Student: The target is a stress-response A/B barrel domain-containing protein, and the site is a largely helical patch with adjoining loops. The binder is an antibody Fv, numbered sequentially along each chain.

Target: MIRHILLIKFKDSSPASEINKLKGLFESMPEKVEGVQSVEWGINDSPEGKNKDYTHSVLMTFKDEVGRQNYLPHVEHDALKEVFRPLLEDIVVFDYTF

Starting design: VH: QVQLQESGPGLVKPSETLSLTCTVSGFSSNGYGVHWVRQAPGKGLEWLGVILYSGTPLYNTPFTSRLTISVDTSKNQFSLKLSSVTAADTAVYYCARRDPEFNMHWGQGTLVTVSS VL: EIVLTQSPDFQSVTPKEKVTITCRASQSVNSLLPWYQQKPDQSPKLLIKHASTLVSGIPSRFSGSGSGTDFTLTINSLEAEDAATYYCQQRNWTSNTFGQGTKLEIK

Predicted structure:
């Protein structure tokens, strides 16, 4: 299986309603894209203060490399990026196989 | 193996609320929601909505004012409530869920008749 | 809302015949268009996922094609057991609607 991890820093101007819309788009991906097994949306609640202004996370699990290859160029991923990109200040993407 | 079972009253009076439960068993439900679909006698399939794993419901547009789909994750139970029913709401009601192979598992369906 | 229109609504068919059913979407659904078979008094059964991908265990006489707005389900050399109603579905994130169905009966 493959873990696909996003740490997200939103623009200060990003509306909460658009962030919530983005959350819904991420959480719907297992219904739309074969090989996306799960999506988890998180808000930082670590008390250590080491999140470097990244406030949100997405934890996506792919079944295998074929699942990742289906997702990354997928038209539904492209549609998600149209909502995501205007809201985004910065992002860290980290993948690993397990 | 994934199994879904619809349950609820077979008869509902006009103007009342139709209430159904779907119990899901057989595998981890990570990332997959539960869909509700109905079929009036002799008619086609009509998608009512889905409740996503997160608990967020999405409704088919004609039903947004009357339909509530919810989940009790502690019981693996999914609920459908349709308010203000008429004879036009008489149908077989199905619940369905996707599996990791992108197949779709359907319950056997339950007939609900709206009649006085 | 995306409307799916199937054609024909009904067809009387002869065994061994090639049968073609079409589904037209009011807006692009890309390749997110599964096909279902439903026999009387049974739950729907998935035949095709992603417009053209045959589900494991479904006979190879079934095939799907198309993308965007125009889709086709084909049965090459119809068998008597294929008498059923066939539905296309679209799975846009905001809706998951069905076509009106196509009923195939054996002559």
């Amino acid at each position: 299986m493959i873990r696909h991890i996003l740490l997200i820093k939103f623009k200060d101007s990003s509306p909460a309603s658009e962030i919530n819309k983005l959350k819904g788009l991420f959480e719907s991906m297992p219904e739309k894209v074969e090989g996306v097994q799960s999506v988890e949306w998180g808000i930082n609640d670590s008390p250590e203060g080491k999140n470097k202004d990244y406030t949100h996370s997405v934890l996506m699990t792919f079944k295998d490399e074929v699942g990742r290859q289906n997702y990354l160029p997928h038209v539904e991923h492209d549609a998600l990026k149209e909502v995501f990109r205007p809201l985004l200040e910065d992002i860290v993407v980290f993948d690993y196989t397990f | 193996q994934v199994q879904l079972q619809e349950s609820g009253p077979g008869l509902v009076k006009p103007s009342e609320t139709l209430s159904l439960t779907c119990t899901v068993s057989g595998f981890s439900s990570n990332g997959y929601g539960v869909h509700w679909v109905r079929q009036a006698p002799g008619k086609g399939l009509e998608w009512l909505g889905v409740i996503l794993y997160s608990g967020t419901p999405l409704y088919n547009t004609p039903f947004t004012s009357r339909l509530t789909i919810s989940v009790d994750t502690s019981k693996n139970q999914f609920s459908l409530k349709l308010s203000s029913v008429t004879a036009a709401d008489t149908a077989v009601y199905y619940c369905a869920r996707r599996d990791p192979e992108f197949n779709m598992h359907w319950g056997q369906g339950t007939l609900v008749t709206v009649s006085s | 809302e995306i409307v799916l229109t199937q054609s024909p609504d009904f067809q009387s068919v002869t065994p061994k015949e090639k049968v073609t059913i079409t589904c037209r979407a009011s807006q692009s659904v890309n390749s997110l268009l599964p096909w279902y078979q439903q026999k009387p008094d049974q739950s729907p059964k998935l035949l095709i996922k992603h417009a053209s991908t045959l589900v494991s265990g479904i006979p190879s006489r079934f095939s799907g094609s198309g993308s965007g707005t125009d889709f086709t389900l084909t049965i090459n050399s119809l068998e008597a057991e294929d008498a059923a109603t066939y539905y296309c579905q679209q799975r846009n994130w905001t809706s998951n609607t069905f076509g009106q169905g196509t009923k195939l009966e054996i002559k």

Where do they meet?

Tutor: All structures and outcomes here are computed, not measured. I'll mark binder residues heavy or light; the rest are the target's. Glu31 is held by heavy Arg98, heavy His35 and the backbone of heavy Gly33. Heavy Phe102 lies along Glu31 through Glu34, while light Lys49 and light His50 engage Glu34.

Student: What happens with heavy E101D/light N30S?

Tutor: The modelled interaction gets stronger, and both mutations carry forward. Heavy Glu101 only grazes Glu34 and Lys63, whereas the shorter aspartate forms a salt bridge with Lys63. Light position 30 touches Val75 either way. The bridge is a plausible cause, but neither mutation is tested alone.

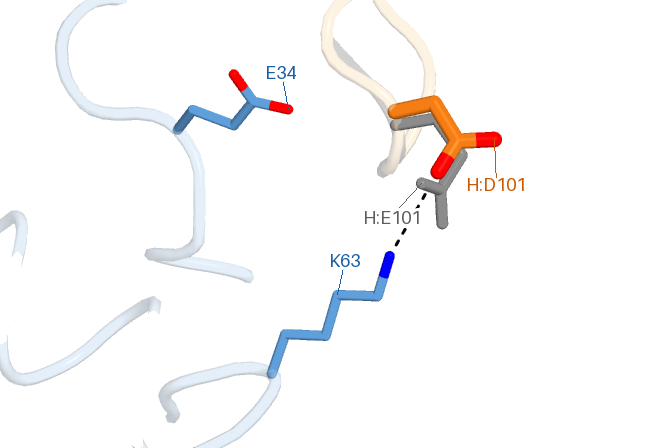
Heavy E101D is shown with Glu34 and Lys63, the old side chain gray, the new one orange and target residues blue. The close-ups each come from a single predicted structure, whose polar contacts are dashed; only those that persist from model to model count as bonds in the text.

Student: And heavy G33N?

Tutor: The modelled interaction is weaker than in the best design so far, so glycine stays. Asparagine also hydrogen-bonds to Glu31, and heavy Pro100 gains contacts, but heavy Tyr32 loses Pro30 and light Leu32 loses His74 and Glu76. Making room for a side chain may shift the binder.

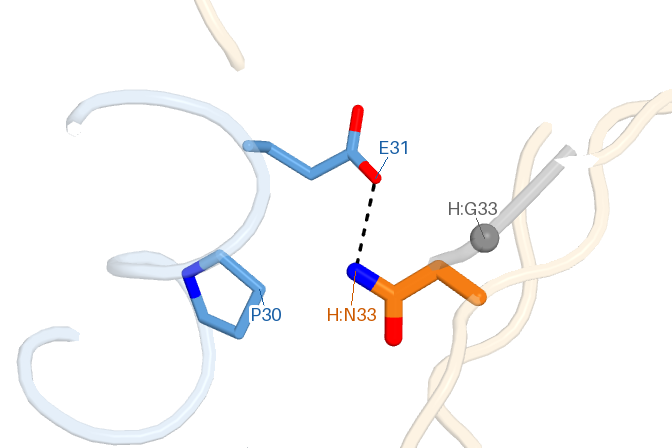
Heavy G33N appears beside Pro30 and Glu31.

Student: What about heavy F102L?

Tutor: It greatly weakens the modelled interaction, leaving no reliable placement for the binder. Phenylalanine's broad ring covers Glu31 through Glu34, which the smaller, branched leucine probably cannot do.

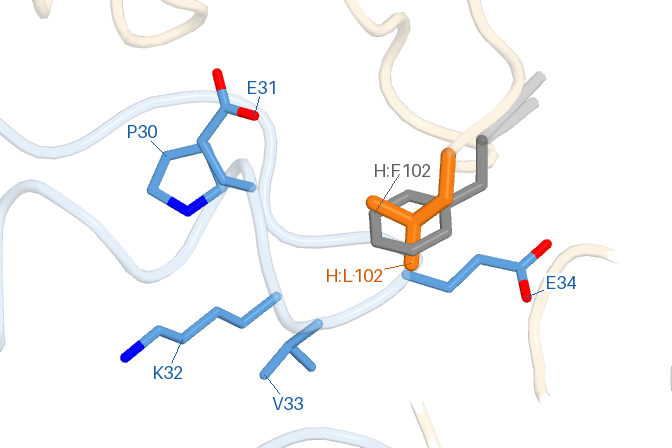
Heavy F102L is drawn with Pro30 through Glu34.

Student: How does heavy Y32E fare?

Tutor: The modelled interaction gets far weaker, and the pose is uncertain. Tyrosine rests against Pro30, as aromatic rings often do with proline. Glutamate removes that surface and may be repelled by nearby Glu31.

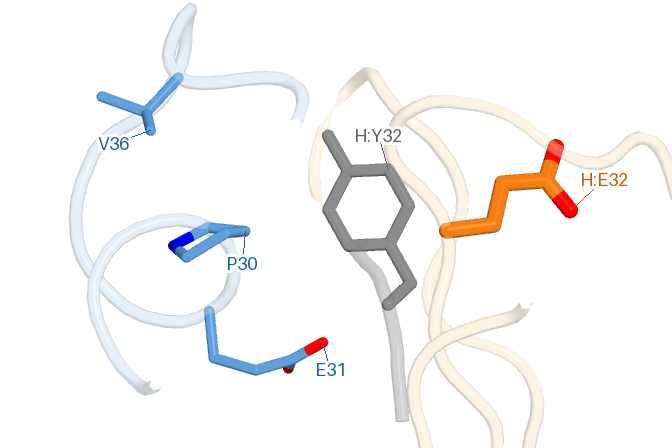
Heavy Y32E is shown near Pro30, Glu31 and Val36.

Student: And heavy R98K/F102Y?

Tutor: The modelled interaction is about unchanged, so this variant is set aside. Lysine preserves the Glu31 salt bridge and bonds to its backbone. Tyrosine trades some packing for hydrogen bonds to the backbone from Pro30 through Val33. Light His50 gains packing against Glu34, while light Leu32 loses Glu76. Extra hydrogen bonds need not bring a net gain.

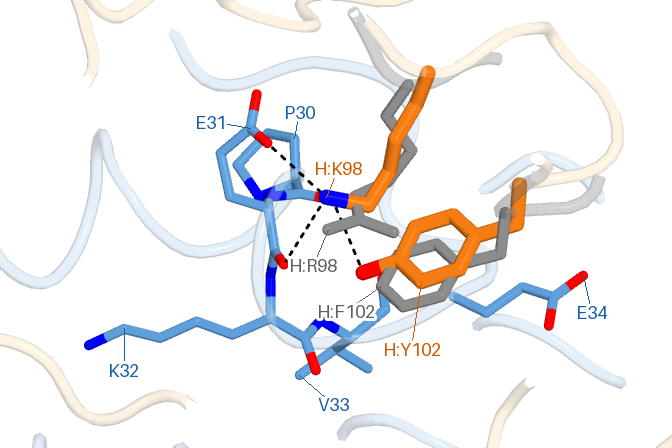
Heavy R98K/F102Y appears with Pro30 through Glu34.

Student: What does heavy D101G/light L32I do?

Tutor: It makes the modelled interaction much weaker, with no dependable pose. Glycine cannot keep aspartate's bridge to Lys63, and isoleucine may fit differently where leucine meets His74, Val75 and Glu76. Either could be responsible.

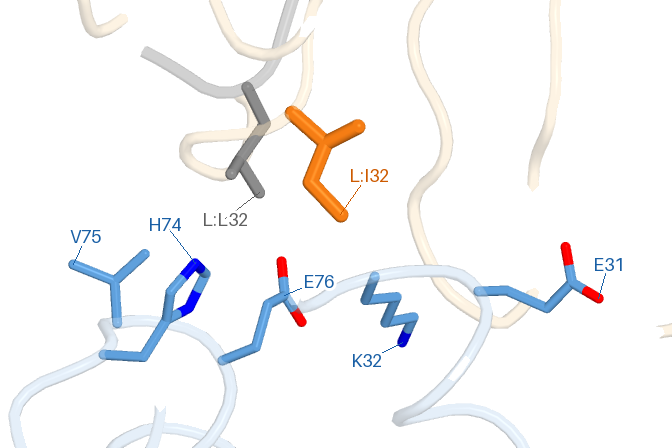
Light L32I is drawn with Glu31, Lys32 and His74 through Glu76.

Student: And light N92R?

Tutor: The modelled interaction strengthens, making this the best design so far. Asparagine has no lasting target contact. Arginine forms a salt bridge with Glu76 and a backbone hydrogen bond to Lys32, although light Leu32 loses Glu76. Its length and charge seem to suit this acidic neighbour.

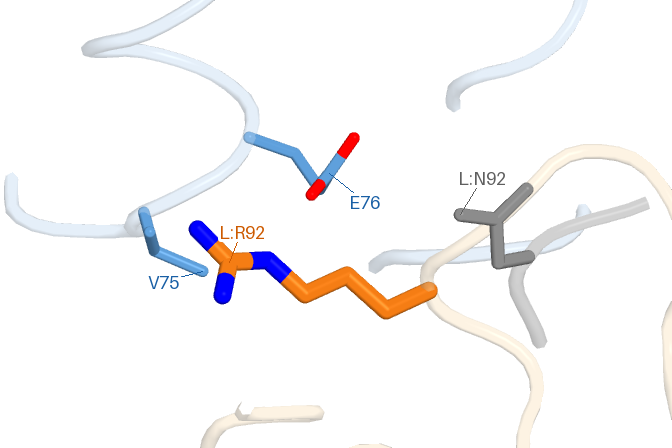
Light N92R is shown with Val75 and Glu76, the old binder laid onto the new pose.

Student: What about light H50L/R91Q?

Tutor: The modelled interaction weakens sharply, and the binder cannot be placed with confidence. Light His50 hydrogen-bonds to Glu34, which leucine's side chain cannot do. Light Arg91 bonds to the Glu31 backbone, which glutamine may fail to do. Their effects cannot be separated.

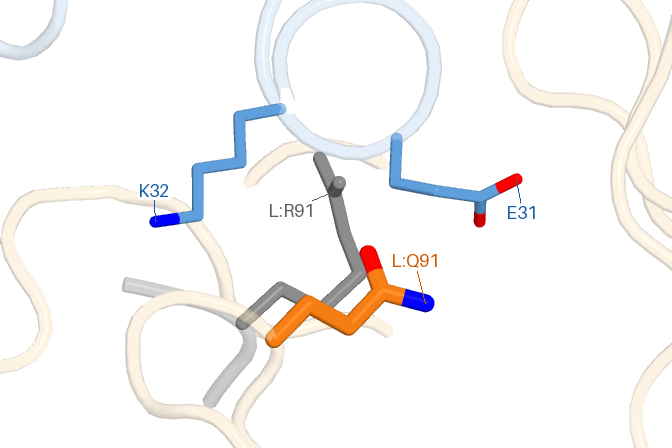
Light R91Q appears beside Glu31 and Lys32.

Student: How about heavy P100H/heavy F102Y/light R91H?

Tutor: This gives a stronger modelled interaction, and all three are kept. Heavy Pro100 only brushes Gln37 and Lys63, while histidine there makes a backbone hydrogen bond to Lys63. Heavy Tyr102 again bonds to the backbone from Pro30 through Val33. Light His91 retains arginine's bond to the Glu31 backbone and adds packing against Lys32. This variant alone cannot assign the credit.

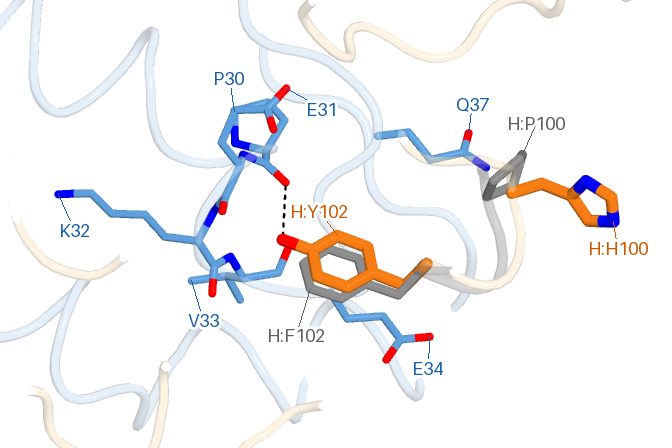
Heavy P100H/F102Y is drawn with Pro30 through Glu34 and Gln37.

Student: And heavy Y102K?

Tutor: The modelled interaction becomes far weaker, without a trustworthy pose. Lysine can donate hydrogen bonds, but its flexible chain presumably cannot replace the ring lying against Val33 and Glu34.

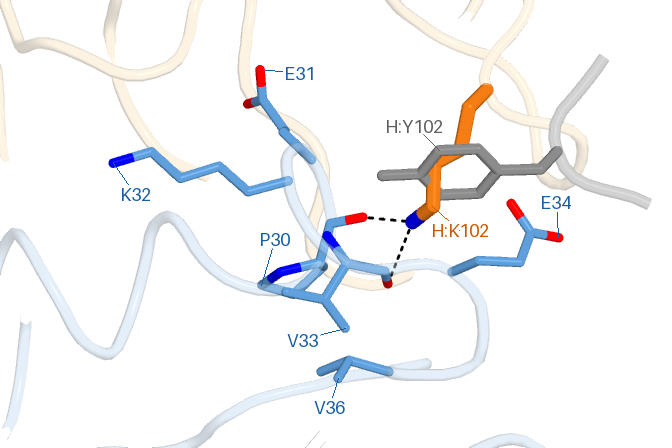
Heavy Y102K is shown with Pro30 through Glu34 and Val36.

Student: What does heavy G33M do?

Tutor: It leaves the modelled interaction much weaker and the pose unresolved. Glycine brings its backbone close enough to bond with Glu31. Together with the asparagine result, this suggests little room for a side chain.

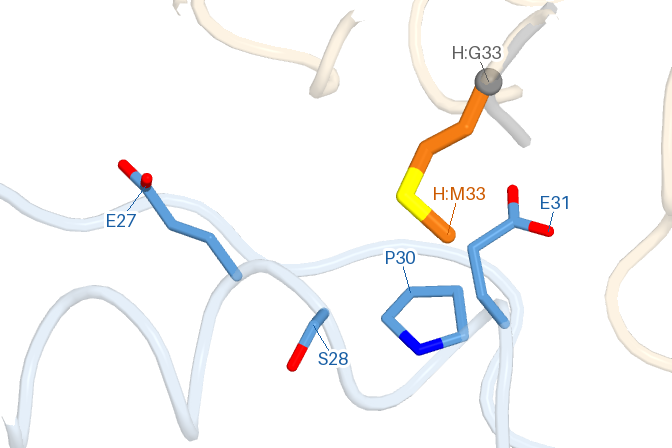
Heavy G33M appears with Glu27, Ser28, Pro30 and Glu31, laid onto the earlier design's pose.

Student: And heavy Y102F?

Tutor: The modelled interaction holds about level, and tyrosine stays. Phenylalanine gives up the hydrogen bonds but covers Glu31 through Glu34, and heavy His100 gains contact with Gln37. The ring seems to matter more than the hydroxyl.

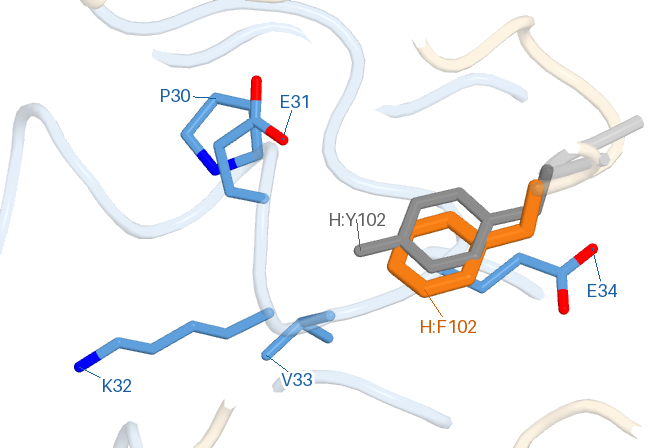
Heavy Y102F is drawn beside Pro30 through Glu34.

Student: How does light H91D fare?

Tutor: The modelled interaction gets far weaker. Aspartate forms a salt bridge with Lys32, but loses histidine's packing there and its bond to the Glu31 backbone. Light Leu32 also swaps Lys32 for His74. A carboxylate cannot donate to a backbone carbonyl, and the nearby glutamates may repel it.

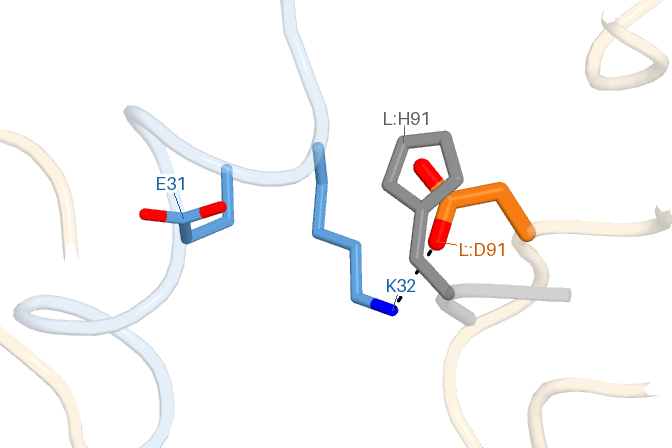
Light H91D is shown with Glu31 and Lys32.

Student: What about heavy H35F/Y102T?

Tutor: A much weaker modelled interaction results, with no credible placement. Phenylalanine cannot supply the hydrogen bond from heavy His35 to Glu31, and threonine lacks the ring that meets Val33 and Glu34. Both losses may contribute.

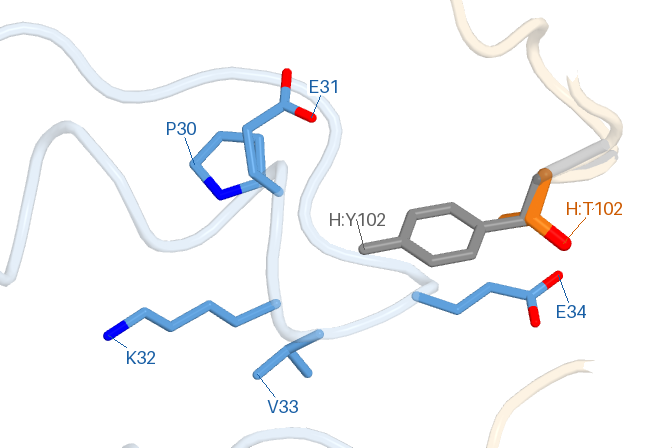
Heavy Y102T appears with Pro30 through Glu34, laid onto the earlier design's pose.

Student: And heavy H100P?

Tutor: The modelled interaction hardly changes, so histidine stays. Proline makes the same backbone bond to Lys63. Since either heavy mutation from the accepted trio can be undone singly with little effect, light R91H is the likeliest source of that gain, though it is not tested alone.

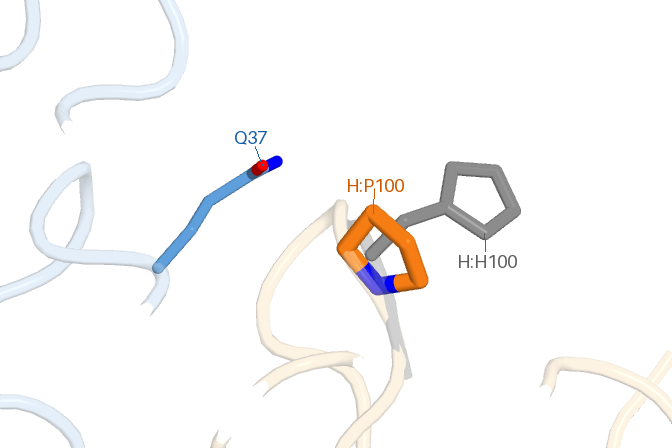
Heavy H100P is drawn beside Gln37.

Student: What happens with heavy G33E/heavy D101N/light R92G?

Tutor: The modelled interaction weakens greatly, and no clear pose emerges. The charges that bridge to Lys63 and Glu76 are gone, and an acidic side chain replaces the glycine beside Glu31. Any of these could hurt.

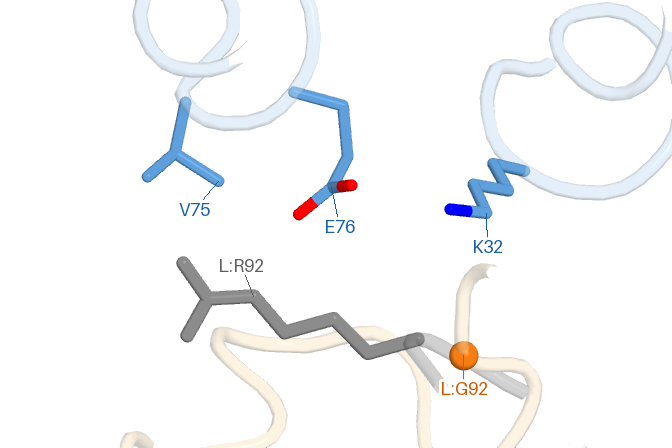
Light R92G is shown with Lys32, Val75 and Glu76, laid onto the earlier design's pose.

Student: And heavy R98K/light R92N?

Tutor: The modelled interaction is far weaker, with the pose in doubt. Heavy Arg98 holds both the side chain and backbone of Glu31, while light Arg92 engages Lys32 and Glu76. Each replacement is tolerated in an earlier design, so these contacts don't fully explain so large a drop.

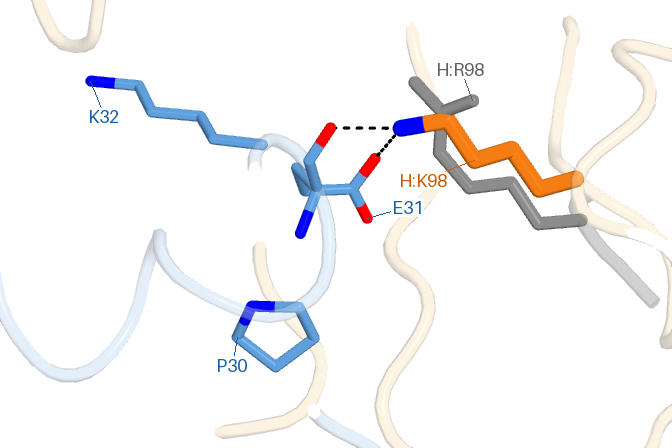
Heavy R98K appears with Pro30, Glu31 and Lys32.

Student: Which design ranks highest overall?

Tutor: The one carrying heavy P100H/E101D/F102Y and light N30S/R91H/N92R. Its modelled interaction is far stronger than the starting design's, and its interface is predicted with confidence.

Final design: VH: QVQLQESGPGLVKPSETLSLTCTVSGFSSNGYGVHWVRQAPGKGLEWLGVILYSGTPLYNTPFTSRLTISVDTSKNQFSLKLSSVTAADTAVYYCARRDHDYNMHWGQGTLVTVSS VL: EIVLTQSPDFQSVTPKEKVTITCRASQSVSSLLPWYQQKPDQSPKLLIKHASTLVSGIPSRFSGSGSGTDFTLTINSLEAEDAATYYCQQHRWTSNTFGQGTKLEIK

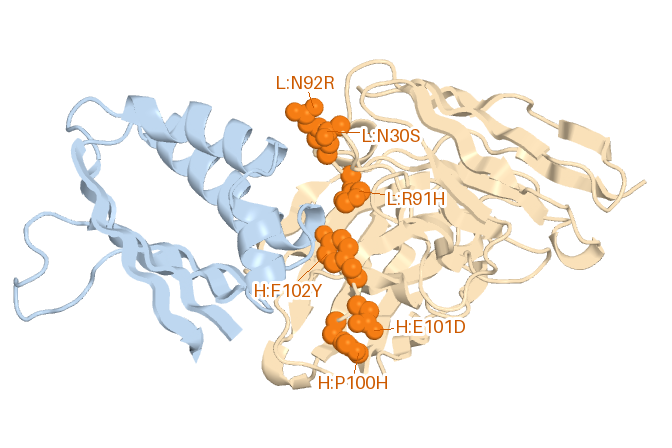
The final complex shows the target in pale blue and the binder in pale orange, with side chains that differ from the start as orange spheres.

Student: What does this target want from a binder?

Tutor: The predictions favor hydrogen-bond donors and positive charge around its glutamates: heavy His35, heavy Arg98 and light His91 at Glu31, light Lys49 and light His50 at Glu34, and light Arg92 at Glu76. Heavy Asp101 supplies the opposite charge for Lys63. Several of these preferences rest only on contacts or combined mutations.

They also favor glycine at heavy 33, tyrosine at heavy 32 against Pro30, and phenylalanine or tyrosine at heavy 102, while heavy 100 accepts histidine or proline. They argue against adding a side chain at heavy 33, removing the ring at heavy 102, or placing an acid at heavy 32 or light 91, even where it gains a salt bridge.